# Substitutions in an antibody against a TGS domain

The target is the TGS domain of threonine--tRNA ligase from Mycobacterium avium.

Target sequence: MTVPATDSWPAPIRVPAGTTAAAAVRDAGLPGRGAPDAVVVVRDASGTLRDLSWVPDTDAEVVPVA

Starting antibody Fv, numbered sequentially along each chain: VH: DVQLVESGGGLVQPGGSRKLSCAASGFTISDSFMHWVRQAPEKGLEWVAYISDYGSSPYYADTVKGRFTISRDNPKNTLFLQMTSLRSEDTAMYYCARLQFAPNNLWQYEVVWGAGTTVTVSS VL: DIQLTQSPASLAVSLGQRVTISCRASESVSIANLNLLQWYQQKPGQPPKLLIYAASNLESGVPARFSGSGSGTDFSLNIHPVEEDDIAMYFCQQSKKYPTTFGGGTKLEIK

Predicted structure:
Amino acid sequence: MTVPATDSWPAPIRVPAGTTAAAAVRDAGLPGRGAPDAVVVVRDASGTLRDLSWVPDTDAEVVPVA
Amino acid sequence: DVQLVESGGGLVQPGGSRKLSCAASGFTISDSFMHWVRQAPEKGLEWVAYISDYGSSPYYADTVKGRFTISRDNPKNTLFLQMTSLRSEDTAMYYCARLQFAPNNLWQYEVVWGAGTTVTVSS
Amino acid sequence: DIQLTQSPASLAVSLGQRVTISCRASESVSIANLNLLQWYQQKPGQPPKLLIYAASNLESGVPARFSGSGSGTDFSLNIHPVEEDDIAMYFCQQSKKYPTTFGGGTKLEIK
Repeated sequence: MTVPATDSWPAPIRVPAGTTAAAAVRDAGLPGRGAPDAVVVVRDASGTLRDLSWVPDTDAEVVPVA
Repeated sequence: DVQLVESGGGLVQPGGSRKLSCAASGFTISDSFMHWVRQAPEKGLEWVAYISDYGSSPYYADTVKGRFTISRDNPKNTLFLQMTSLRSEDTAMYYCARLQFAPNNLWQYEVVWGAGTTVTVSS
Repeated sequence: DIQLTQSPASLAVSLGQRVTISCRASESVSIANLNLLQWYQQKPGQPPKLLIYAASNLESGVPARFSGSGSGTDFSLNIHPVEEDDIAMYFCQQSKKYPTTFGGGTKLEIK
């Protein structure tokens, strides 16, 4: 993608059951804690916002936000 | 100019069916969280159903699950609510709404309400 | 689902006075320093109109006499000074956890 950011939602990333959203953000290569544009919240498939400590009971997809 | 316009309401007998439409302009519904929210006469707002921004994942209130179906026609930029097995307690103004934070910006909230369409379930 | 409880259910005040409307959530609607709680005004025969988003941010075009505050589970809408145009129903709404849910409403009248 060489085009500047659009108004569309970011691509989802996978959070395996029993792991943190933080690990998924890190493994996806997204900006981490302490970066100026760090991901601090993810949105689950239902639309509910989760912090990075969230651990899903079943495999989940999240949209990184913020 | 952002707008939602509902249609398809009216009088229907108990057990009957009705399909509501909501035409959107000024934004694309395929990238939006689209909702049906109803309001019984002189009552509060009750969420009925929503469809997510991608993958068309529908969600329903327990009070309508199995009877109502939310769907959308992305080329026509139109949202629908198919209602069946209607009961008197379904009598309400039905609003179409876009209710979401802005993509990539939790510090802004995007709100669009339609004017509503009335469904009256009466024998 | 997150339940929102508003109080009072109705009130009547004189022009120029202060009104405070409360909204209490059954669980926190705050995450990452965001308070995902909106306030709406609804006049008879009209859809809801957004006044405040994220607990305290004034929507464009809304008079500065409206303000919002709170965090976690406890939130308030304040109107000062109350004007005749403020006769309406007021609703809170949370956007932290889906499905989005609404408070039962508060009816404001001028006496």

Every structure and binding outcome here is computed rather than measured.

## Design 1

Problem: What does VL Lys97Thr, in CDR-L3, do to the starting antibody?

Solution: It is predicted to be helpful. Both side chains rest against target Thr48, so the contacts leave the gain unexplained, though a short, uncharged residue may fit more easily. This becomes the working design, the best so far and the basis for further substitutions.

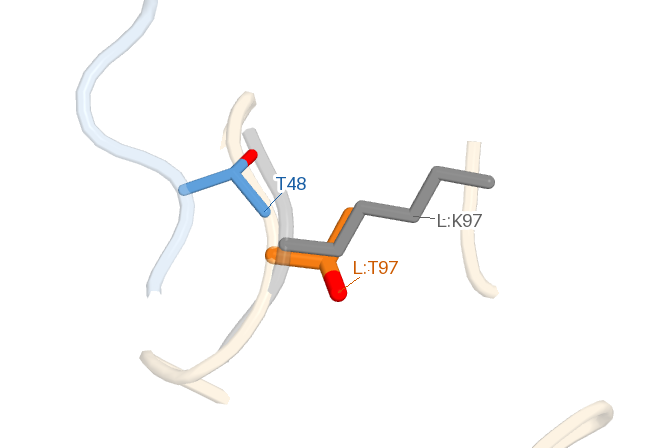
VL Lys97Thr beside target Thr48, with the old side chain gray, the new one orange and the target blue. In every panel, a dashed line is a polar contact in that particular model; only those that persist from model to model count as bonds in the text.

## Design 2

Problem: How does VH Phe101Pro + Leu106Phe, in CDR-H3, compare with the working design?

Solution: Predicted binding is essentially unchanged. VH Pro101 keeps target Trp9 but gives up Leu49 and Val65. VH Phe106 still covers those two and adds target Val40 and Val41, so one hydrophobic side chain may compensate for the other. Neither is kept.

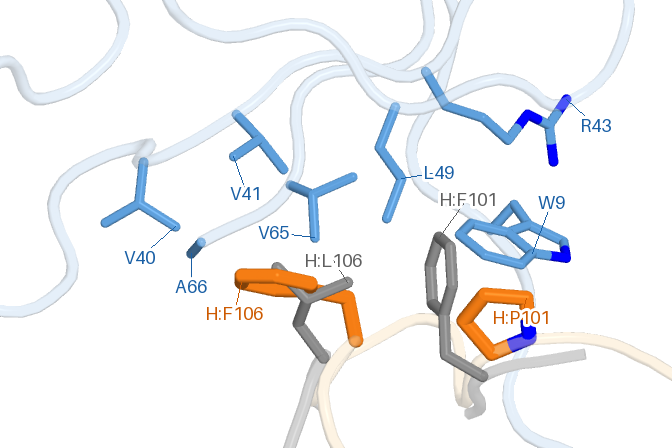
VH Phe101Pro + Leu106Phe with target Trp9, Val40, Val41, Leu49 and Val65.

## Design 3

Problem: What follows from VH Leu106Val alone?

Solution: It is predicted to be harmless. The shorter valine loses target Leu49, retains Val65 and forms a backbone-to-backbone hydrogen bond with Ala66, apparently an even trade. The working design stands.

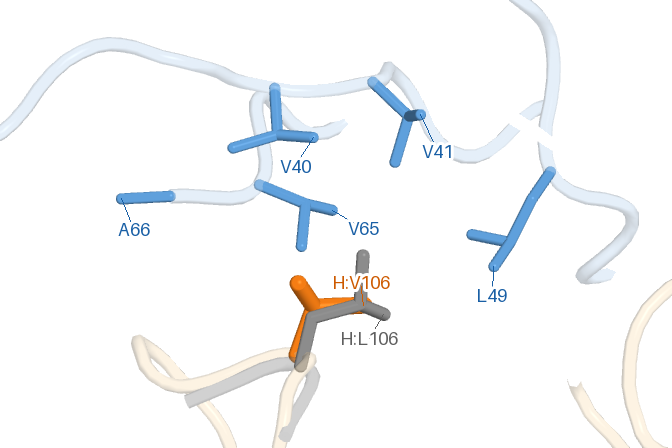
VH Leu106Val near target Leu49, Val65 and Ala66.

## Design 4

Problem: How does CDR-H2 respond to VH Tyr54Gly + Tyr59Phe?

Solution: The design ranks far lower and is dropped. Beforehand, VH Tyr59 lies against target Ser46, while VH Tyr54 has no consistent partner. Afterwards, the complex cannot be modelled reliably, so neither the added flexibility of glycine nor the missing hydroxyl can be singled out.

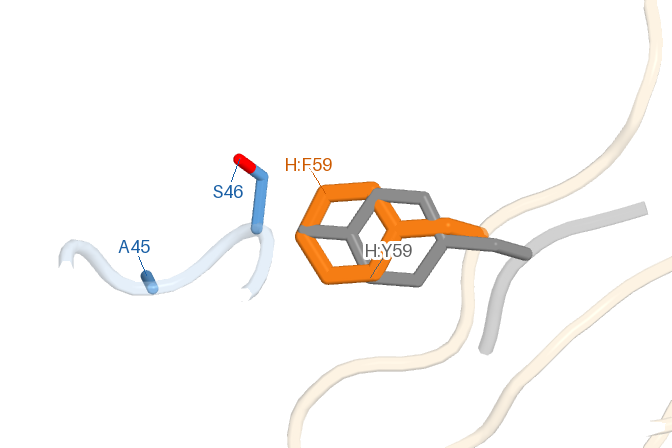
VH Tyr59Phe beside target Ala45 and Ser46.

## Design 5

Problem: What is the effect of VH Phe33Leu, in CDR-H1?

Solution: Predicted affinity holds about level. Leucine keeps target Arg43 but loses Trp9 and Gly47, and hydrogen bonds from VH Asp31 and VH Tyr50 disappear. New packing by VH Tyr50 and VH Tyr59 along target Ala45 to Gly47 may offset this. Phenylalanine stays.

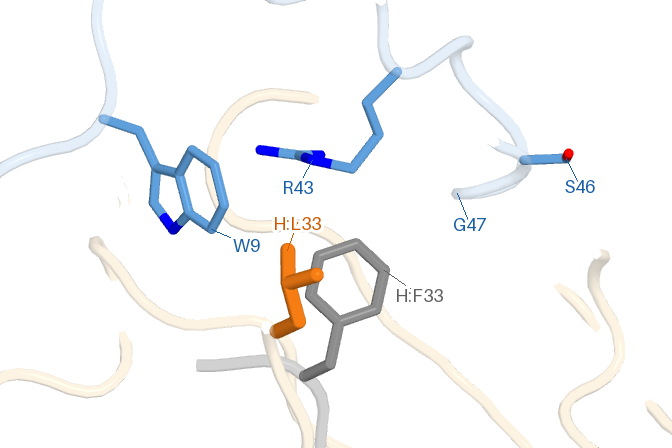
VH Phe33Leu with target Trp9, Arg43, Ser46 and Gly47.

## Design 6

Problem: How does VH Phe101Leu fare in CDR-H3?

Solution: The modelled interface improves, and leucine is carried forward. It touches target Trp9 and Leu49 but no longer Val65, while VH Asp31 and VH Asp53 each lose a contact with Trp9. These losses do not explain the gain; perhaps leucine fits the hydrophobic surface with less strain.

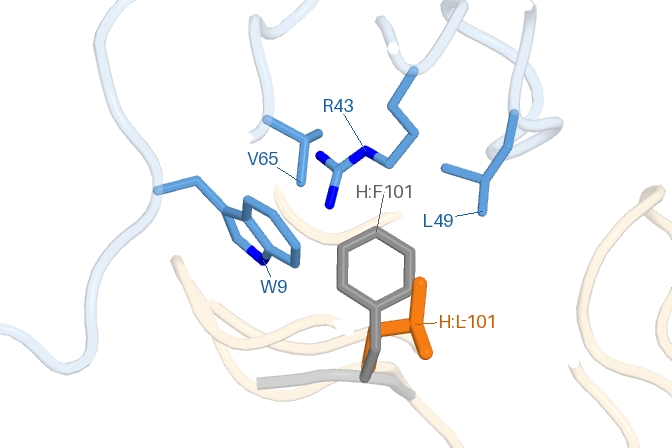
VH Phe101Leu among target Trp9, Arg43, Leu49 and Val65.

## Design 7

Problem: What happens with VH Leu106Val + VL Lys96Phe, one in each CDR3?

Solution: Predicted affinity falls sharply, and the pair is dropped. VH Val106 adds target Val40 and Ala66. However, VL Phe96 only grazes the target, losing the lysine's backbone hydrogen bond with Leu49, and VL Tyr98 loses its bond to target Thr48. Since valine alone is neutral in design 3, phenylalanine is the likelier cause.

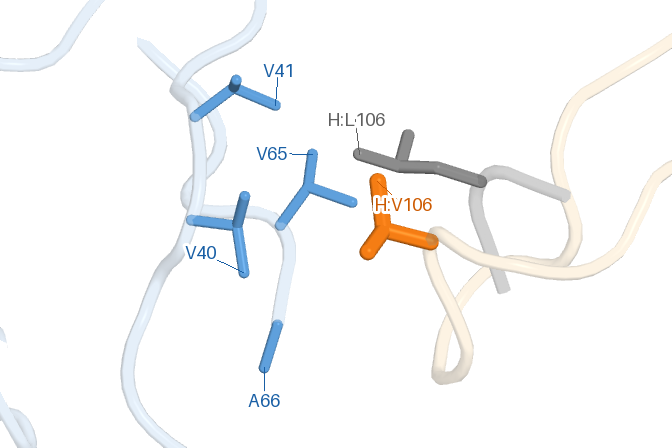
VH Leu106Val against target Val40, Val41, Val65 and Ala66.

## Design 8

Problem: What comes of VH Phe33Ala + Asp53Ser, in CDR-H1 and CDR-H2?

Solution: Predicted binding is greatly reduced. VH Ala33 no longer reaches target Arg43 or Gly47. VH Ser53 touches target Trp9 but loses the aspartate's hydrogen bond to it and the salt bridge with Arg43. Stripping that arginine of both partners probably matters. Neither substitution is kept.

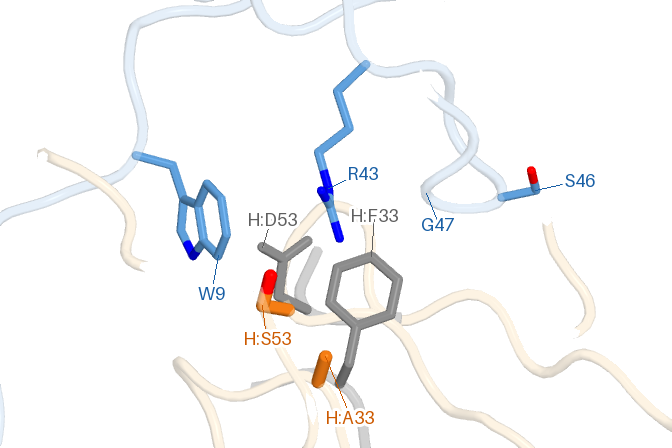
VH Phe33Ala + Asp53Ser near target Trp9, Arg43 and Gly47.

## Design 9

Problem: Where does VH Tyr54Asn, in CDR-H2, rank?

Solution: It ranks far lower. In the current working design, this tyrosine lies against target Pro12 and Val63. Asparagine finds no lasting contact and the antibody shifts, suggesting that the broad ring helps seat it on these nonpolar residues. Tyrosine stays.

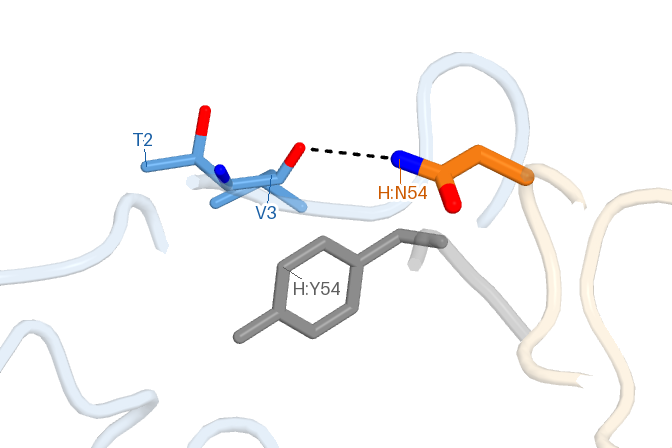
VH Tyr54Asn near target Thr2 and Val3, with the old binder superimposed on the new pose.

## Design 10

Problem: What does VH Asp53Gln do on its own?

Solution: It is predicted to be harmful and is not kept. Glutamine touches target Trp9 but forfeits the hydrogen bond to it and the salt bridge with Arg43. Other VH residues gain contacts with Trp9, yet these apparently cannot replace a negative charge facing the arginine.

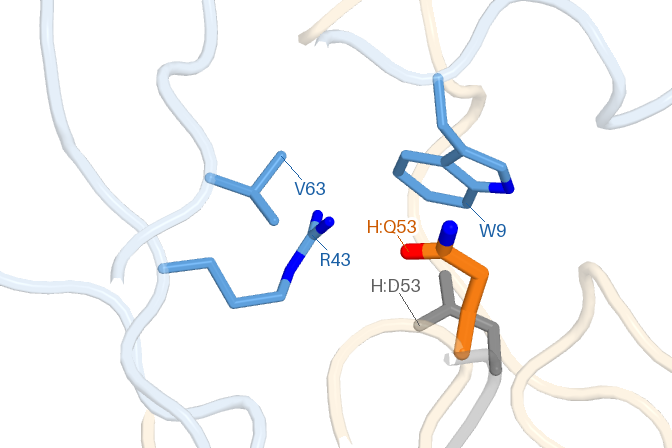
VH Asp53Gln with target Trp9, Arg43 and Val63.

## Design 11

Problem: How does VH Phe33Pro + VL Ala32Tyr, one in each CDR1, perform?

Solution: The modelled interface deteriorates severely. VH Pro33 loses target Arg43 and Gly47, VL Tyr32 settles against target Val40, which alanine only brushes, and the antibody moves. Either the lost ring or the added bulk could be responsible, and both substitutions are discarded.

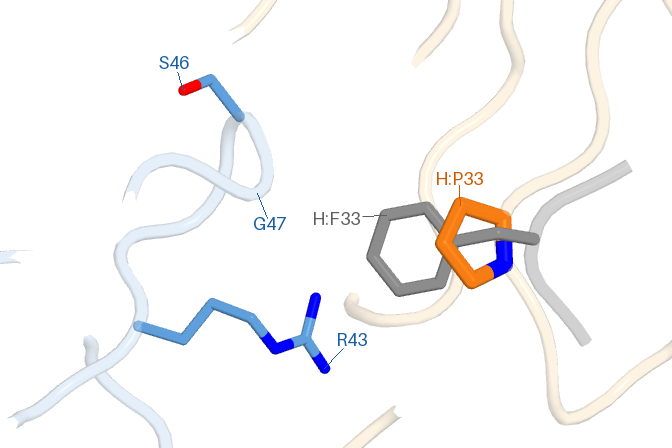
VH Phe33Pro near target Arg43, Ser46 and Gly47.

## Design 12

Problem: What results from VL Asn35Ser + Tyr98Met, in CDR-L1 and CDR-L3?

Solution: Predicted binding is improved, and both join the working design. VL position 35 has no regular target contact either way. VL Met98, like tyrosine, lies along target Ser46 and Gly47 and hydrogen-bonds to Thr48 through its backbone. The ring seems dispensable, but these contacts do not reveal which substitution helps.

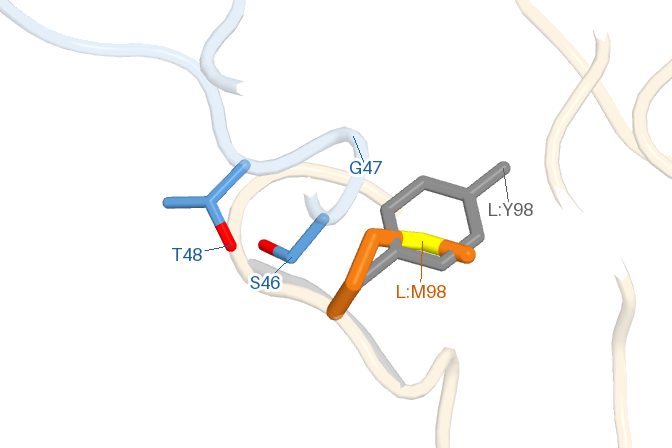
VL Tyr98Met along target Ser46, Gly47 and Thr48.

## Design 13

Problem: What happens when VH Leu106Val + VL Ala32Lys alters CDR-H3 and CDR-L1?

Solution: Predicted affinity rises, and both are carried forward. VH Val106 trades target Val41 for Val40 and Ala66, keeps Val65 and bonds backbone to backbone with Ala66. VL Lys32 exchanges packing on target Val40 for a salt bridge with Asp51. That charge pairing plausibly helps, although lysine is not tested alone.

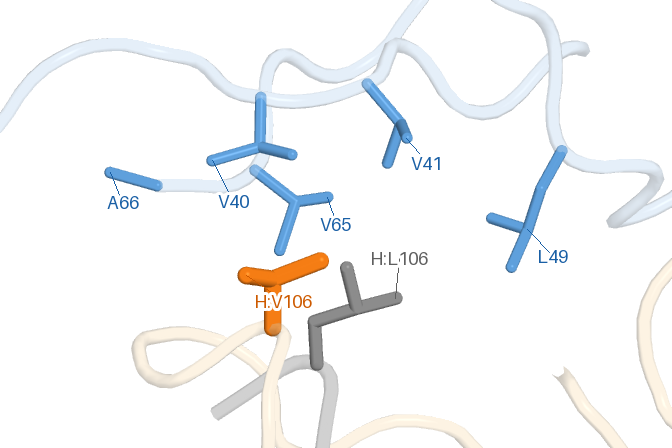
VH Leu106Val among target Val40, Val41, Val65 and Ala66.

## Design 14

Problem: How does VH Phe27Glu + Val106Leu, in CDR-H1 and CDR-H3, compare?

Solution: It ranks lower and is set aside. VH Glu27 loses the ring's contact with target Thr6. VH Leu106 keeps only its packing on target Ala66, losing Val40, Val65 and the backbone bond as the antibody shifts. Either substitution could contribute.

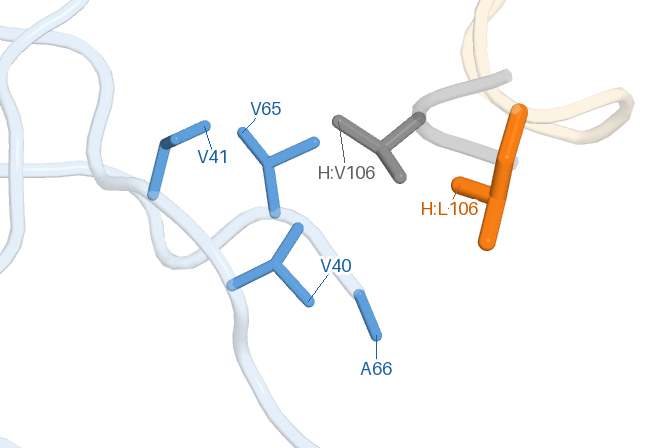
VH Val106Leu near target Val40, Val65 and Ala66.

## Design 15

Problem: What is the effect of VH Pro103Gly + Asn104Ser, within CDR-H3?

Solution: The pair is predicted to be very harmful and is dropped. Proline's packing on target Asp7 and Trp9 and asparagine's hydrogen bond to the Ser8 backbone give way to glancing contacts. The antibody moves, and VH Val106 loses its bond with target Ala66. A more flexible loop may be partly responsible.

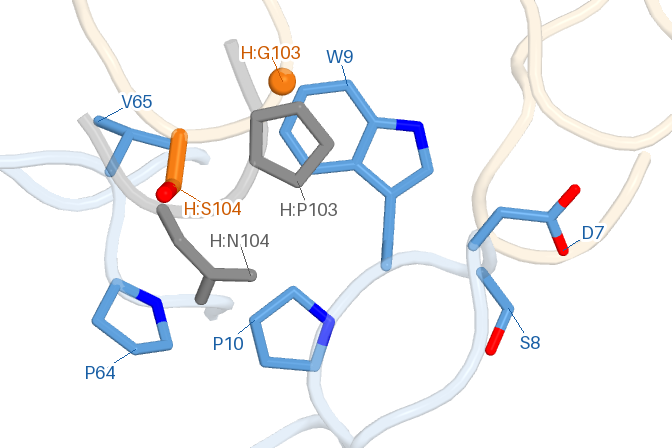
VH Pro103Gly + Asn104Ser beside target Asp7, Ser8 and Trp9.

## Design 16

Problem: What follows from VH Val106Tyr?

Solution: Predicted binding is strongly reduced, so valine stays. Tyrosine touches only target Ala66, losing Val40, Val65 and the backbone bond in a shifted complex. Phenylalanine is tolerated here in design 2, so size alone is an incomplete explanation; the hydroxyl or the different neighbouring residues may matter.

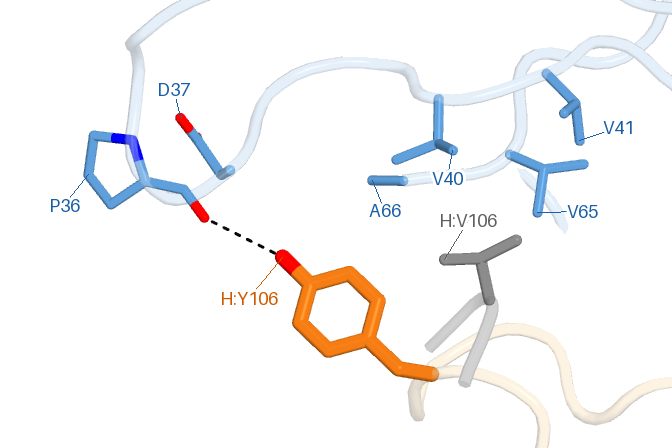
VH Val106Tyr near target Val40, Val41, Val65 and Ala66.

## Design 17

Problem: How does VH Asp31Glu fare in CDR-H1?

Solution: Predicted binding is about the same. Glutamate preserves the backbone hydrogen bond to target Trp9 and adds a bond to Ser8, whose benefit may be offset by ordering a longer side chain. Aspartate stays.

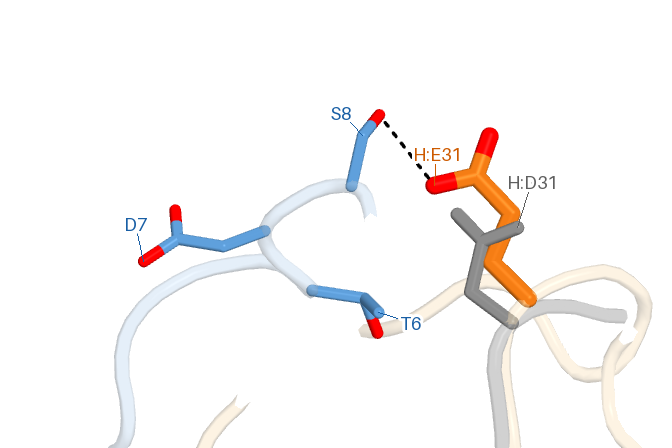
VH Asp31Glu beside target Thr6, Asp7 and Ser8.

## Design 18

Problem: What does VL Lys96Ser do in CDR-L3?

Solution: The design ranks far lower and is not kept. The backbone bond with target Leu49 survives, and VH Trp107 even gains contact with target Val40, so the contacts do not account for the drop. Lysine may supply useful charge or support the loop, which would also fit design 7.

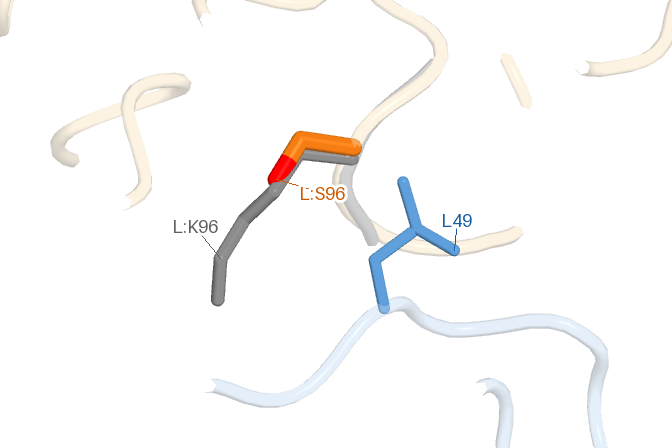
VL Lys96Ser next to target Leu49.

## The resulting antibody

Design 13 is the best overall, ranking far higher than the start with a confidently predicted interface. It carries VH Phe101Leu + Leu106Val and VL Ala32Lys + Asn35Ser + Lys97Thr + Tyr98Met.

Final sequence: VH: DVQLVESGGGLVQPGGSRKLSCAASGFTISDSFMHWVRQAPEKGLEWVAYISDYGSSPYYADTVKGRFTISRDNPKNTLFLQMTSLRSEDTAMYYCARLQLAPNNVWQYEVVWGAGTTVTVSS VL: DIQLTQSPASLAVSLGQRVTISCRASESVSIKNLSLLQWYQQKPGQPPKLLIYAASNLESGVPARFSGSGSGTDFSLNIHPVEEDDIAMYFCQQSKTMPTTFGGGTKLEIK

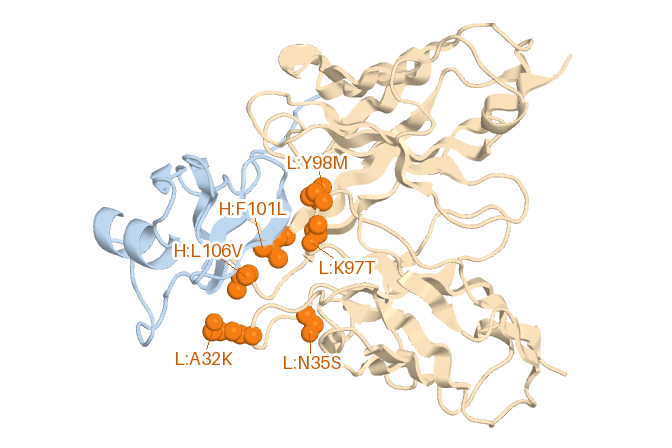
The final complex, with the target pale blue, the binder pale orange and side chains that differ from the start as orange spheres.

## What this target wants from a binder

The predictions favor compact hydrophobic residues in CDR-H3: VH Leu101 on target Leu49 and Val65, and VH Val106 on target Val40, Val65 and Ala66. They also favor complementary charges, with VH Asp53 facing target Arg43 and, less certainly, VL Lys32 facing target Asp51.

Around target Trp9, the preferred arrangement retains VH Pro103, VH Asn104 and a sizeable hydrophobic residue at VH position 33, with VH Tyr54 in CDR-H2. Along target Ser46 to Leu49, it combines VL Lys96, VL Thr97 and VL Met98, with backbone hydrogen bonds on either side of the threonine.

The predictions argue against neutralizing VH Asp53, shrinking VH Tyr54, putting tyrosine at VH position 106 or replacing VL Lys96. Alanine or proline at VH position 33 and glycine at VH position 103 also look risky, though each is tested only alongside another substitution.